# Tuning a nanobody against an acyl carrier protein

The target was an acyl carrier protein from Gemmatimonas sp., a member of a family that ferries growing acyl chains between enzymes.

Target sequence: MSESTALQVRAVFTSVLGVPAEQLSDDASPDTIPSWDSLTHINLMLDIEGACGVQFEPDELMELRTVGAVVQRVVAARA

Starting nanobody (VHH, 116 residues): EVKLVESGGGLVQPGGSLRLSCAASGSISSLEHIGWYRQTPGKQRDLVADINSGGSTTYGDSVKGRFTISRDNTKNTVYLQMNSLKPEDTAVYYCYGATKGMIFYWGQGTQVTVSS

Backbone model:
Amino acid sequence: MSESTALQVRAVFTSVLGVPAEQLSDDASPDTIPSWDSLTHINLMLDIEGACGVQFEPDELMELRTVGAVVQRVVAARA
Amino acid sequence: EVKLVESGGGLVQPGGSLRLSCAASGSISSLEHIGWYRQTPGKQRDLVADINSGGSTTYGDSVKGRFTISRDNTKNTVYLQMNSLKPEDTAVYYCYGATKGMIFYWGQGTQVTVSS
Repeated sequence: MSESTALQVRAVFTSVLGVPAEQLSDDASPDTIPSWDSLTHINLMLDIEGACGVQFEPDELMELRTVGAVVQRVVAARA
Repeated sequence: EVKLVESGGGLVQPGGSLRLSCAASGSISSLEHIGWYRQTPGKQRDLVADINSGGSTTYGDSVKGRFTISRDNTKNTVYLQMNSLKPEDTAVYYCYGATKGMIFYWGQGTQVTVSS
């Protein structure tokens, strides 16, 4: 379940950011991935909502700044 | 701090037009991106339109050629002109704003219903 969720989330990151999954460690962030900016962040979150069946609160978007944080949030929403 | 308030939603017949407004309480020139997303029945959200600080625009595939985003920095307002509306455009439309520092602002949403 959580491994599948992690793969689903990373697939969205790969699609939106244009980077291979190998660059998407749990610590990957806008500071380490140049294509991850404010517009792509919004696109990521919207696409993750559709792909994973979750909805993010607006205040959360500022807090979800690493791949690992996003995965954990989606795992929590599916539990 | 920026607060965003949408207006202009309503009920319209297919083929009709609406113009949505997103009024900001702070200066929109401080926002790197301003745009609209929508949530359709069925809980999917998709990007509708975005305009950046330089005036470059981005549209979702389903609305290209029908919707136009524009901004008026003197009125701190962003507009979405929606033409040739279809039933599948029925959604709650949310205005958003984003700074370069990835601070995000969301409006409360305005309902657009396209139905005979």

The site covered a helical surface of the target, including Ser38, Leu39, His41, Ile42, Leu46 and Met62, bordered by the loop residues Pro30, Trp36, Asp37 and Arg65. Numbering runs sequentially along each chain and follows no antibody scheme. All structures and binding effects were predicted by computation, not measured.

## 1. Lys100Arg, Gly101Glu, Met102Phe

In the presence of these CDR3 mutations, predicted binding appeared enhanced. Phe102 kept methionine's contacts with the target's Pro30, Asp37, Ser38 and His41, and its broad ring also reached Trp36 and Met62. Glu101 formed a backbone hydrogen bond to the target's Arg65, while position 100 still had no steady partner.

Elsewhere, the binder's Glu32 gained hydrogen bonds to Ser38, despite lying near the like-charged Asp37. Framework Arg45 lost its salt bridge to the target's Glu49, and Trp106 left Pro58 and Leu61. All three mutations were carried forward, with the credit undivided.

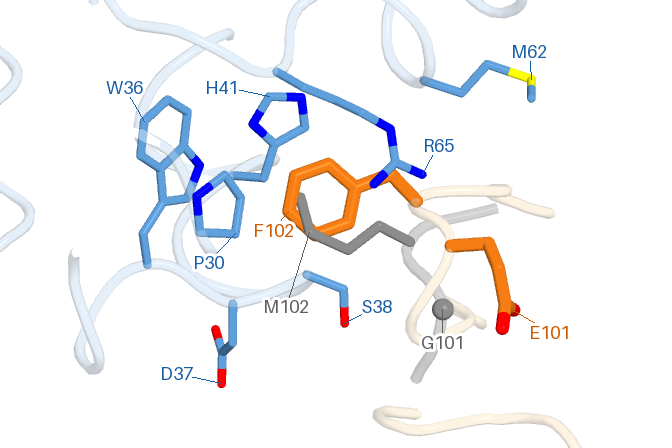
Met102Phe and Gly101Glu near Trp36, His41, Met62 and Arg65, with old side chains gray, new ones orange and target residues blue. Here and below, any dashes link polar atoms that lie close in one sampled model; the text follows the consensus of the predictions, so the two can differ.

## 2. Phe104Ile

With Phe104Ile swapped in, the nanobody ended up a stronger predicted binder. Phenylalanine had touched the target's Ser38, His41, Ile42 and Leu61, whereas isoleucine rested only against Ile42. Lost contacts hardly explain a gain, though the compact, branched side chain may have fitted more comfortably. Ile104 joined the best design so far.

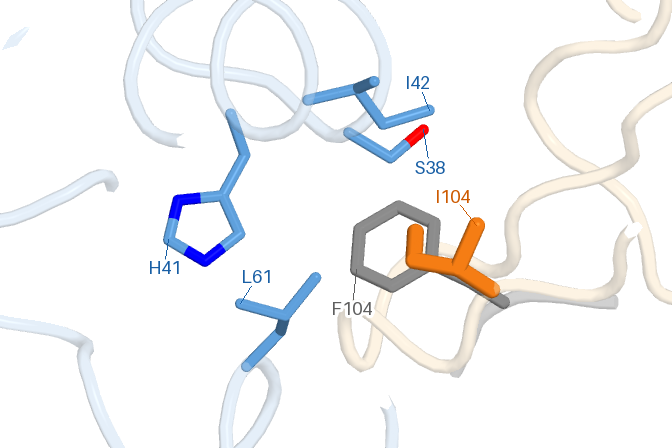
Phe104Ile beside the target's Ser38, His41, Ile42 and Leu61.

## 3. Arg100Glu, Glu101Gly, Ile103Asp

Introducing these mutations sharply lowered predicted affinity. Position 100 lost its faint touch on the target's Arg65, although Gly101 made a backbone hydrogen bond there. Asp103 grazed the target's Met62 as isoleucine had, but put a charge beside a nonpolar side chain. The binder's Glu32 also lost its bonds to Ser38. No single mutation could be blamed, and none was kept.

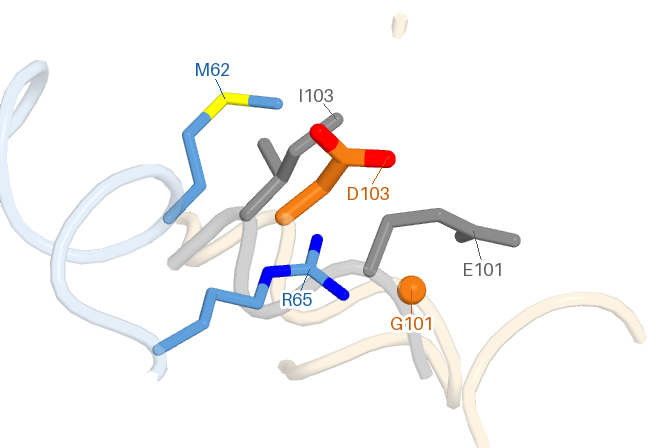
Glu101Gly and Ile103Asp with the target's Met62 and Arg65.

## 4. Phe102Leu

As a result of Phe102Leu, computed affinity decreased. Leucine still met the target's Ser38, His41, Met62 and Arg65 but no longer reached Pro30, Trp36 or Asp37. The binder's Ala98 gained contact with Ser38, and Glu101 bonded to Arg65 through the backbone, without making up the difference. Leucine was probably too small to span the patch, and Phe102 stayed.

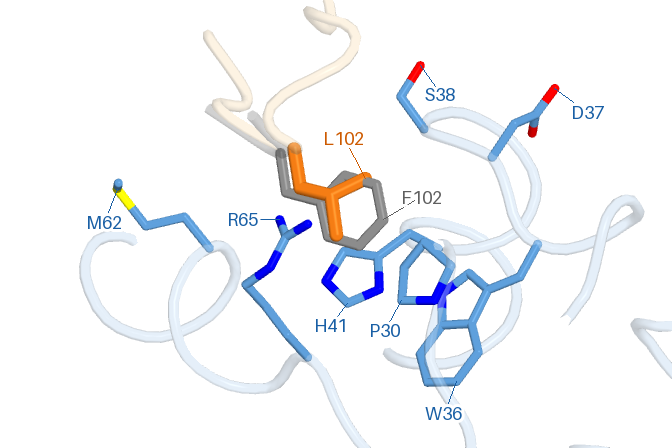
Phe102Leu among the target's Pro30, Trp36, Asp37, His41 and Met62.

## 5. Ser56Asn, Arg100Lys, Ile104Phe

This variant was dropped, with far worse predicted binding. Neither Asn56 in CDR2 nor Lys100 made steady contact. Phe104 regained the target's Ser38, His41 and Leu61, while the binder's Glu32 lost its bonds to Ser38. The result agreed with variant 2's preference for isoleucine, though the other mutations may have contributed.

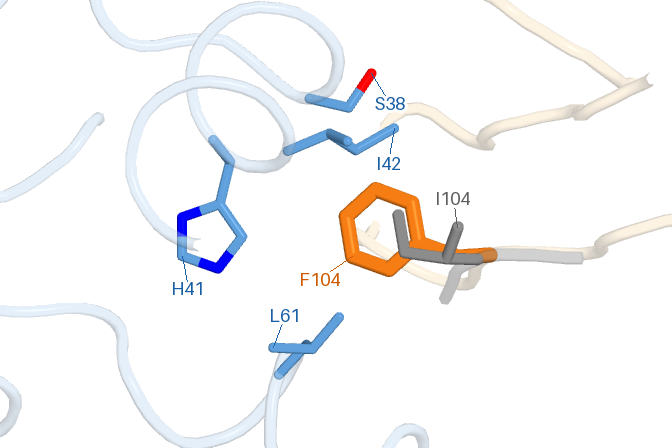
Ile104Phe beside the target's Ser38, His41, Ile42 and Leu61.

## 6. Phe102Glu

In the presence of Phe102Glu, modelled binding appeared greatly diminished, and the variant was discarded. No reliable arrangement of the complex emerged, so the explanation is an inference: a carboxylate would replace the ring's nonpolar surface and sit near the target's negatively charged Asp37.

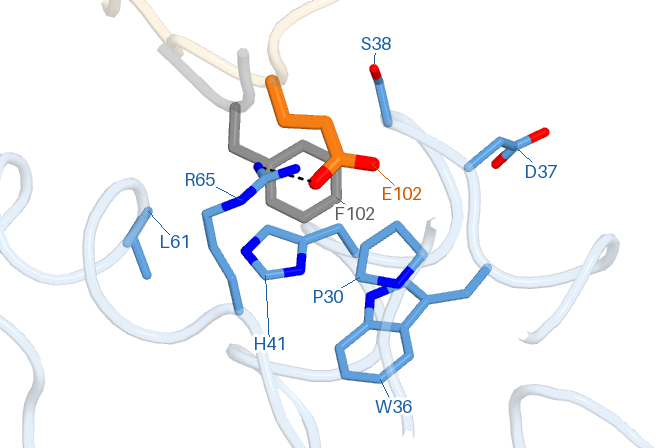
Phe102Glu with the target's Pro30, Trp36, Asp37, His41 and Arg65.

## 7. Ile104Leu

Swapping in Ile104Leu left a much weaker predicted binder. Both isomers lay against the target's Ile42, and the only listed loss was a hydrogen bond from framework Gln44 to the backbone of the target's Leu46. That hardly accounts for so large a drop. Isoleucine's branching next to the backbone may have mattered, and it was retained.

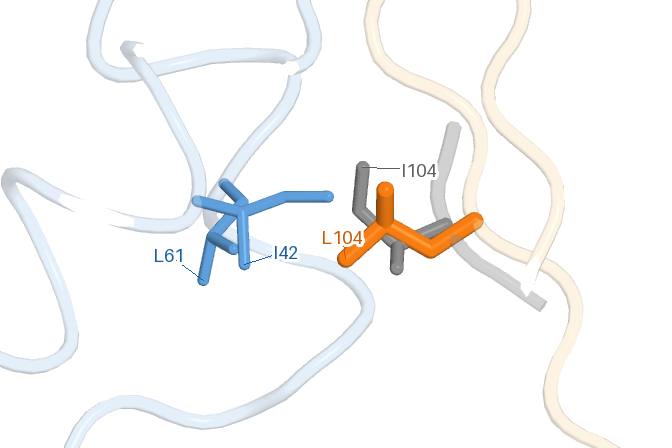
Ile104Leu near the target's Ile42 and Leu61.

## 8. Glu32Lys, Arg100Lys, Phe102Tyr

Introducing this trio lowered predicted affinity steeply, and it was set aside. The binder could not be placed with confidence. In CDR1, lysine might have complemented the target's Asp37, but it removed the glutamate that had bonded to Ser38. With CDR3 altered too, the cause remained open.

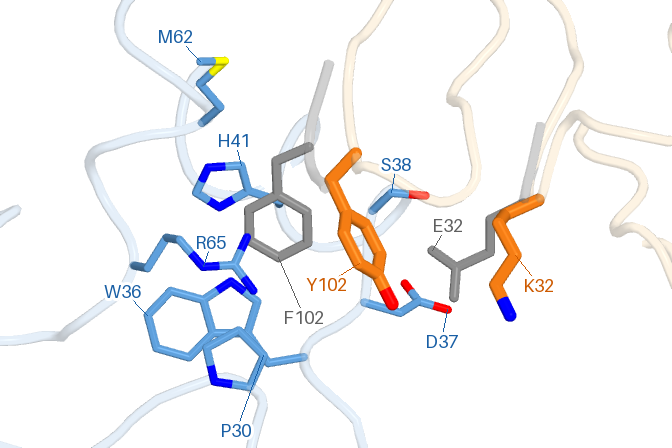
Phe102Tyr and Glu32Lys, laid onto the earlier design's pose, near the target's Trp36, Asp37, Ser38 and His41.

## 9. Glu101Asp, Phe102Met, Ile104Phe

As a result of these mutations, computed affinity fell a long way. Met102 lacked the ring's contacts with the target's Trp36 and Met62, and Phe104 resumed its wider footprint. Asp101 and Met102 made backbone hydrogen bonds to Arg65, and framework Arg45 touched the target's Leu46, but the binder's Glu32 lost Ser38. Undoing parts of both earlier gains plausibly outweighed the new contacts, and nothing was kept.

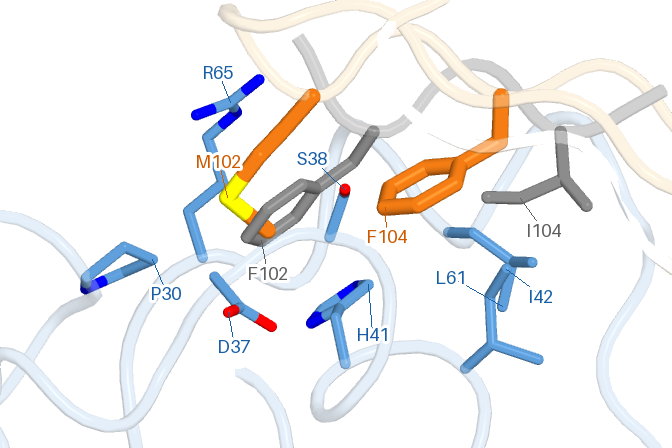
Phe102Met and Ile104Phe with the target's Pro30, Ser38, His41, Ile42 and Arg65.

## 10. Phe102Tyr

The Phe102Tyr variant was rejected, with binding predicted to be far worse. Its bound position was uncertain. Tyrosine adds only a hydroxyl, which suggests that the patch around the target's Trp36, His41 and Met62 offered that group no room or no partner. This mutation alone could have accounted for variant 8.

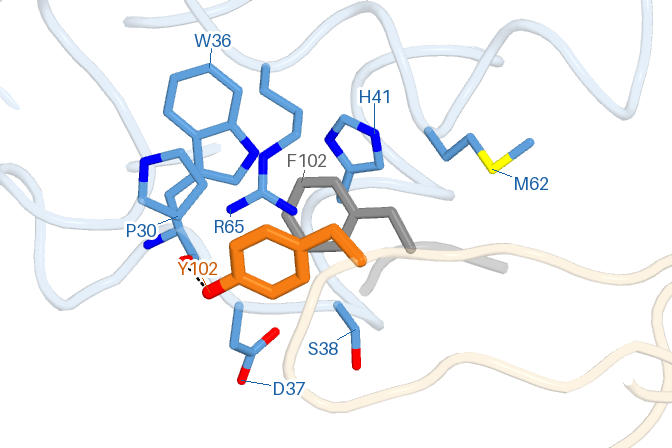
Phe102Tyr among the target's Pro30, Trp36, His41 and Met62.

## 11. Ile103Tyr

In the presence of Ile103Tyr, predicted binding appeared diminished. Tyrosine leaned on the target's Met62, which isoleucine had only brushed, and the binder's Glu101 made a backbone hydrogen bond to Arg65. These added contacts did not explain the decline. Ile103 remained.

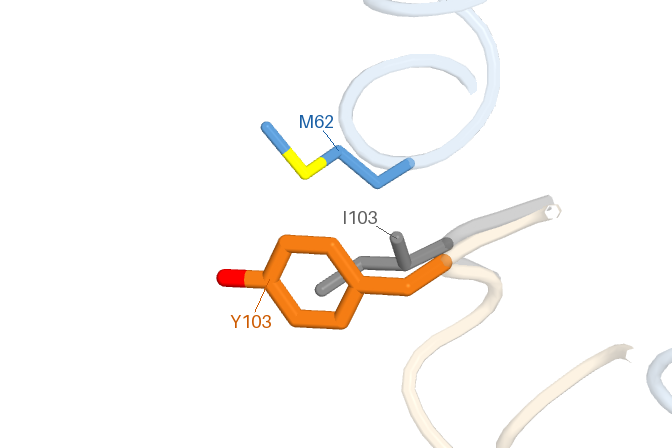
Ile103Tyr next to the target's Met62.

## 12. Ile104Pro

With Ile104Pro swapped in, the design ended up a far weaker predicted binder and was abandoned. No dependable model of the complex resulted. Proline restricts the backbone and lacks an amide hydrogen, so it may have distorted CDR3 where isoleucine had met the target's Ile42.

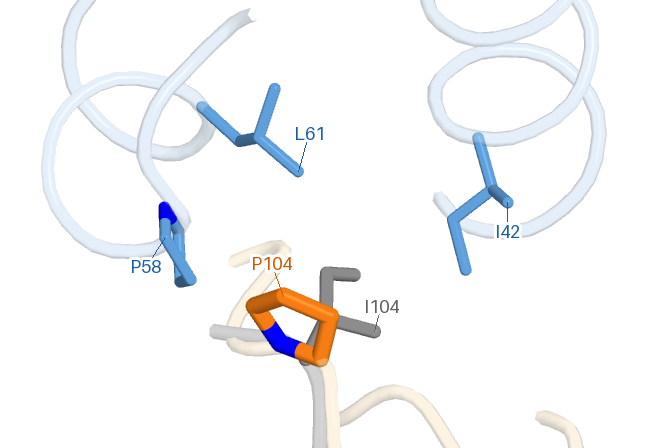
Ile104Pro near the target's Ile42, Pro58 and Leu61.

## 13. Thr99Gln, Glu101Gln, Phe102Ser

Introducing these mutations cut predicted affinity severely, and none was adopted. The binding geometry was unresolved. Thr99 and Glu101 had only skimmed the target, so trading the broadly engaged Phe102 for a small, polar serine was the likeliest cause, though it was not tested alone.

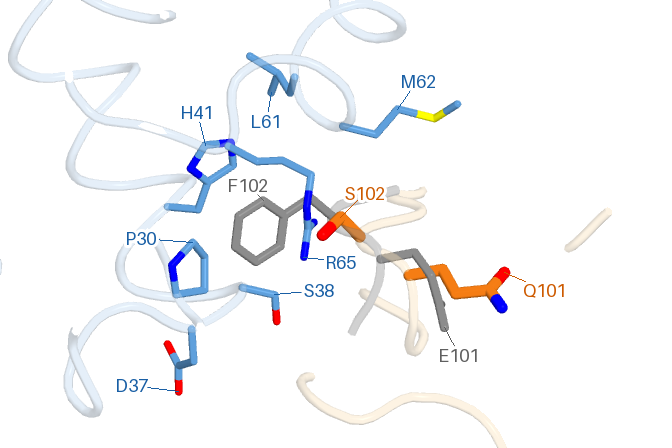
Phe102Ser and Glu101Gln, laid onto the earlier design's pose, near the target's Pro30, His41, Met62 and Arg65.

## 14. Tyr96Phe

As a result of Tyr96Phe, computed affinity increased. Both rings sat against the target's Leu39 and Ile42, so the partners were unchanged. Removing the hydroxyl probably spared the cost of burying a polar group against these hydrocarbon side chains. Phe96 became part of the best design so far.

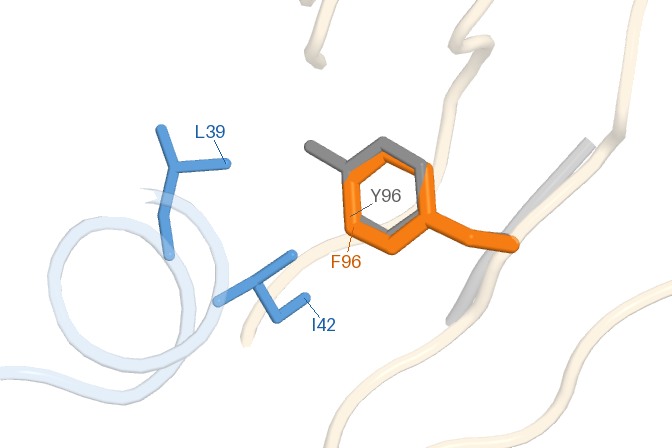
Tyr96Phe against the target's Leu39 and Ile42.

## 15. Phe102Arg

The Phe102Arg variant was dropped, being predicted to bind far worse. It yielded no trustworthy placement. Arginine could in principle pair with the target's Asp37, but it would also bring positive charge near Arg65 and into a spot that seemed to prefer a nonpolar ring.

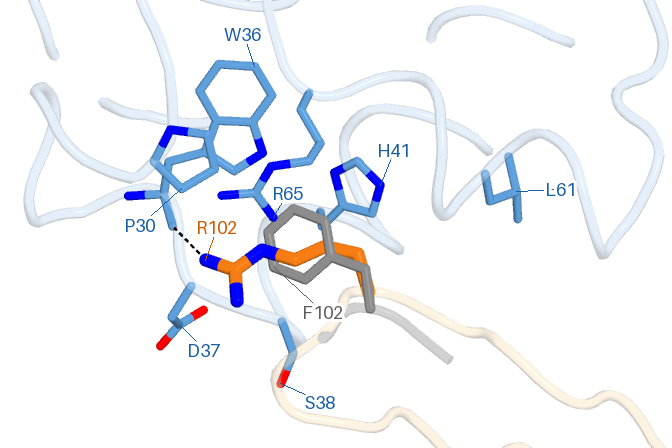
Phe102Arg with the target's Trp36, Asp37, His41 and Arg65.

## 16. Glu32Asn, His33Met, Thr99Ser

In the presence of these mutations, modelled binding appeared much diminished, and they were left behind. The complex could not be reliably modelled. Glu32 had hydrogen-bonded to the target's Ser38, while His33 had bonded to Asp37 and rested on Ser38 and Leu39. Disrupting this CDR1 network may have been costly, but the three effects could not be separated.

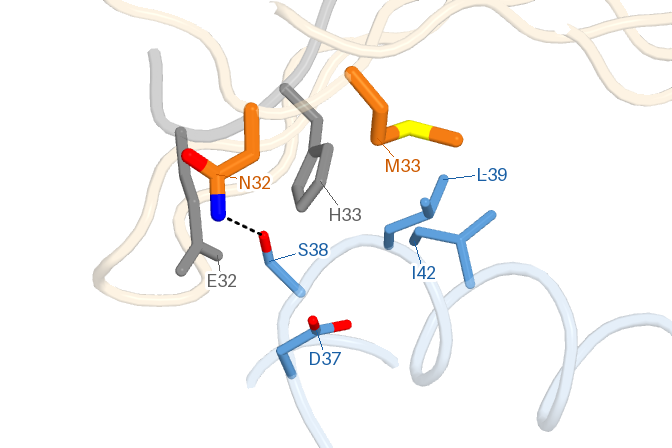
His33Met and Glu32Asn near the target's Asp37, Ser38, Leu39 and Ile42.

## The final design

The best design overall was variant 14, carrying Tyr96Phe, Lys100Arg, Gly101Glu, Met102Phe and Phe104Ile. It was predicted to bind far better than the starting nanobody, with moderate confidence in the modelled interface.

Final sequence: EVKLVESGGGLVQPGGSLRLSCAASGSISSLEHIGWYRQTPGKQRDLVADINSGGSTTYGDSVKGRFTISRDNTKNTVYLQMNSLKPEDTAVYYCFGATREFIIYWGQGTQVTVSS

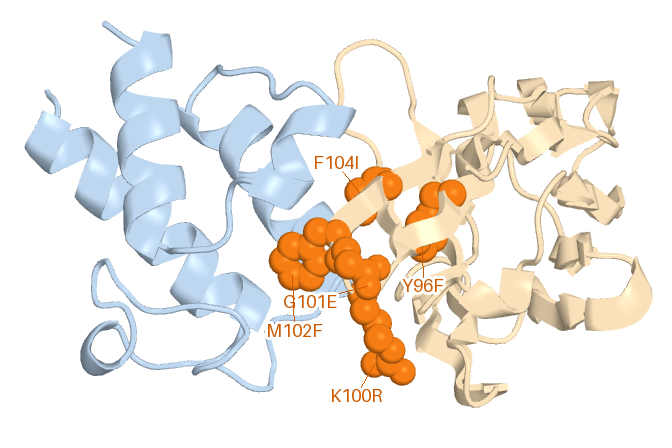
The final complex, with the target pale blue, the binder pale orange and side chains that differ from the start as orange spheres.

## What this target wants

The predictions favored a closely fitted nonpolar core. Binder position 102 needed phenylalanine, spanning the target's Pro30, Trp36, His41 and Met62. Position 104 did best with isoleucine against Ile42, and position 96 with phenylalanine against Leu39 and Ile42. At 103, isoleucine beat tyrosine beside Met62.

Polar contacts surrounded that core. The binder's Glu32 and His33 bonded to the target's Ser38 and Asp37, while framework Tyr37 and Gln44 bonded to Asn43 and Glu49. These seem worth preserving, though none was tested alone. The bond from position 101 to Arg65 used the backbone and did not require glutamate.

The predictions argued against charged or smaller side chains at 102, tyrosine's hydroxyl at 96 or 102, and leucine, phenylalanine or proline at 104. They also warned against adding bulk just to touch more of the target, since the larger rings at 103 and 104 made more contact yet fared worse.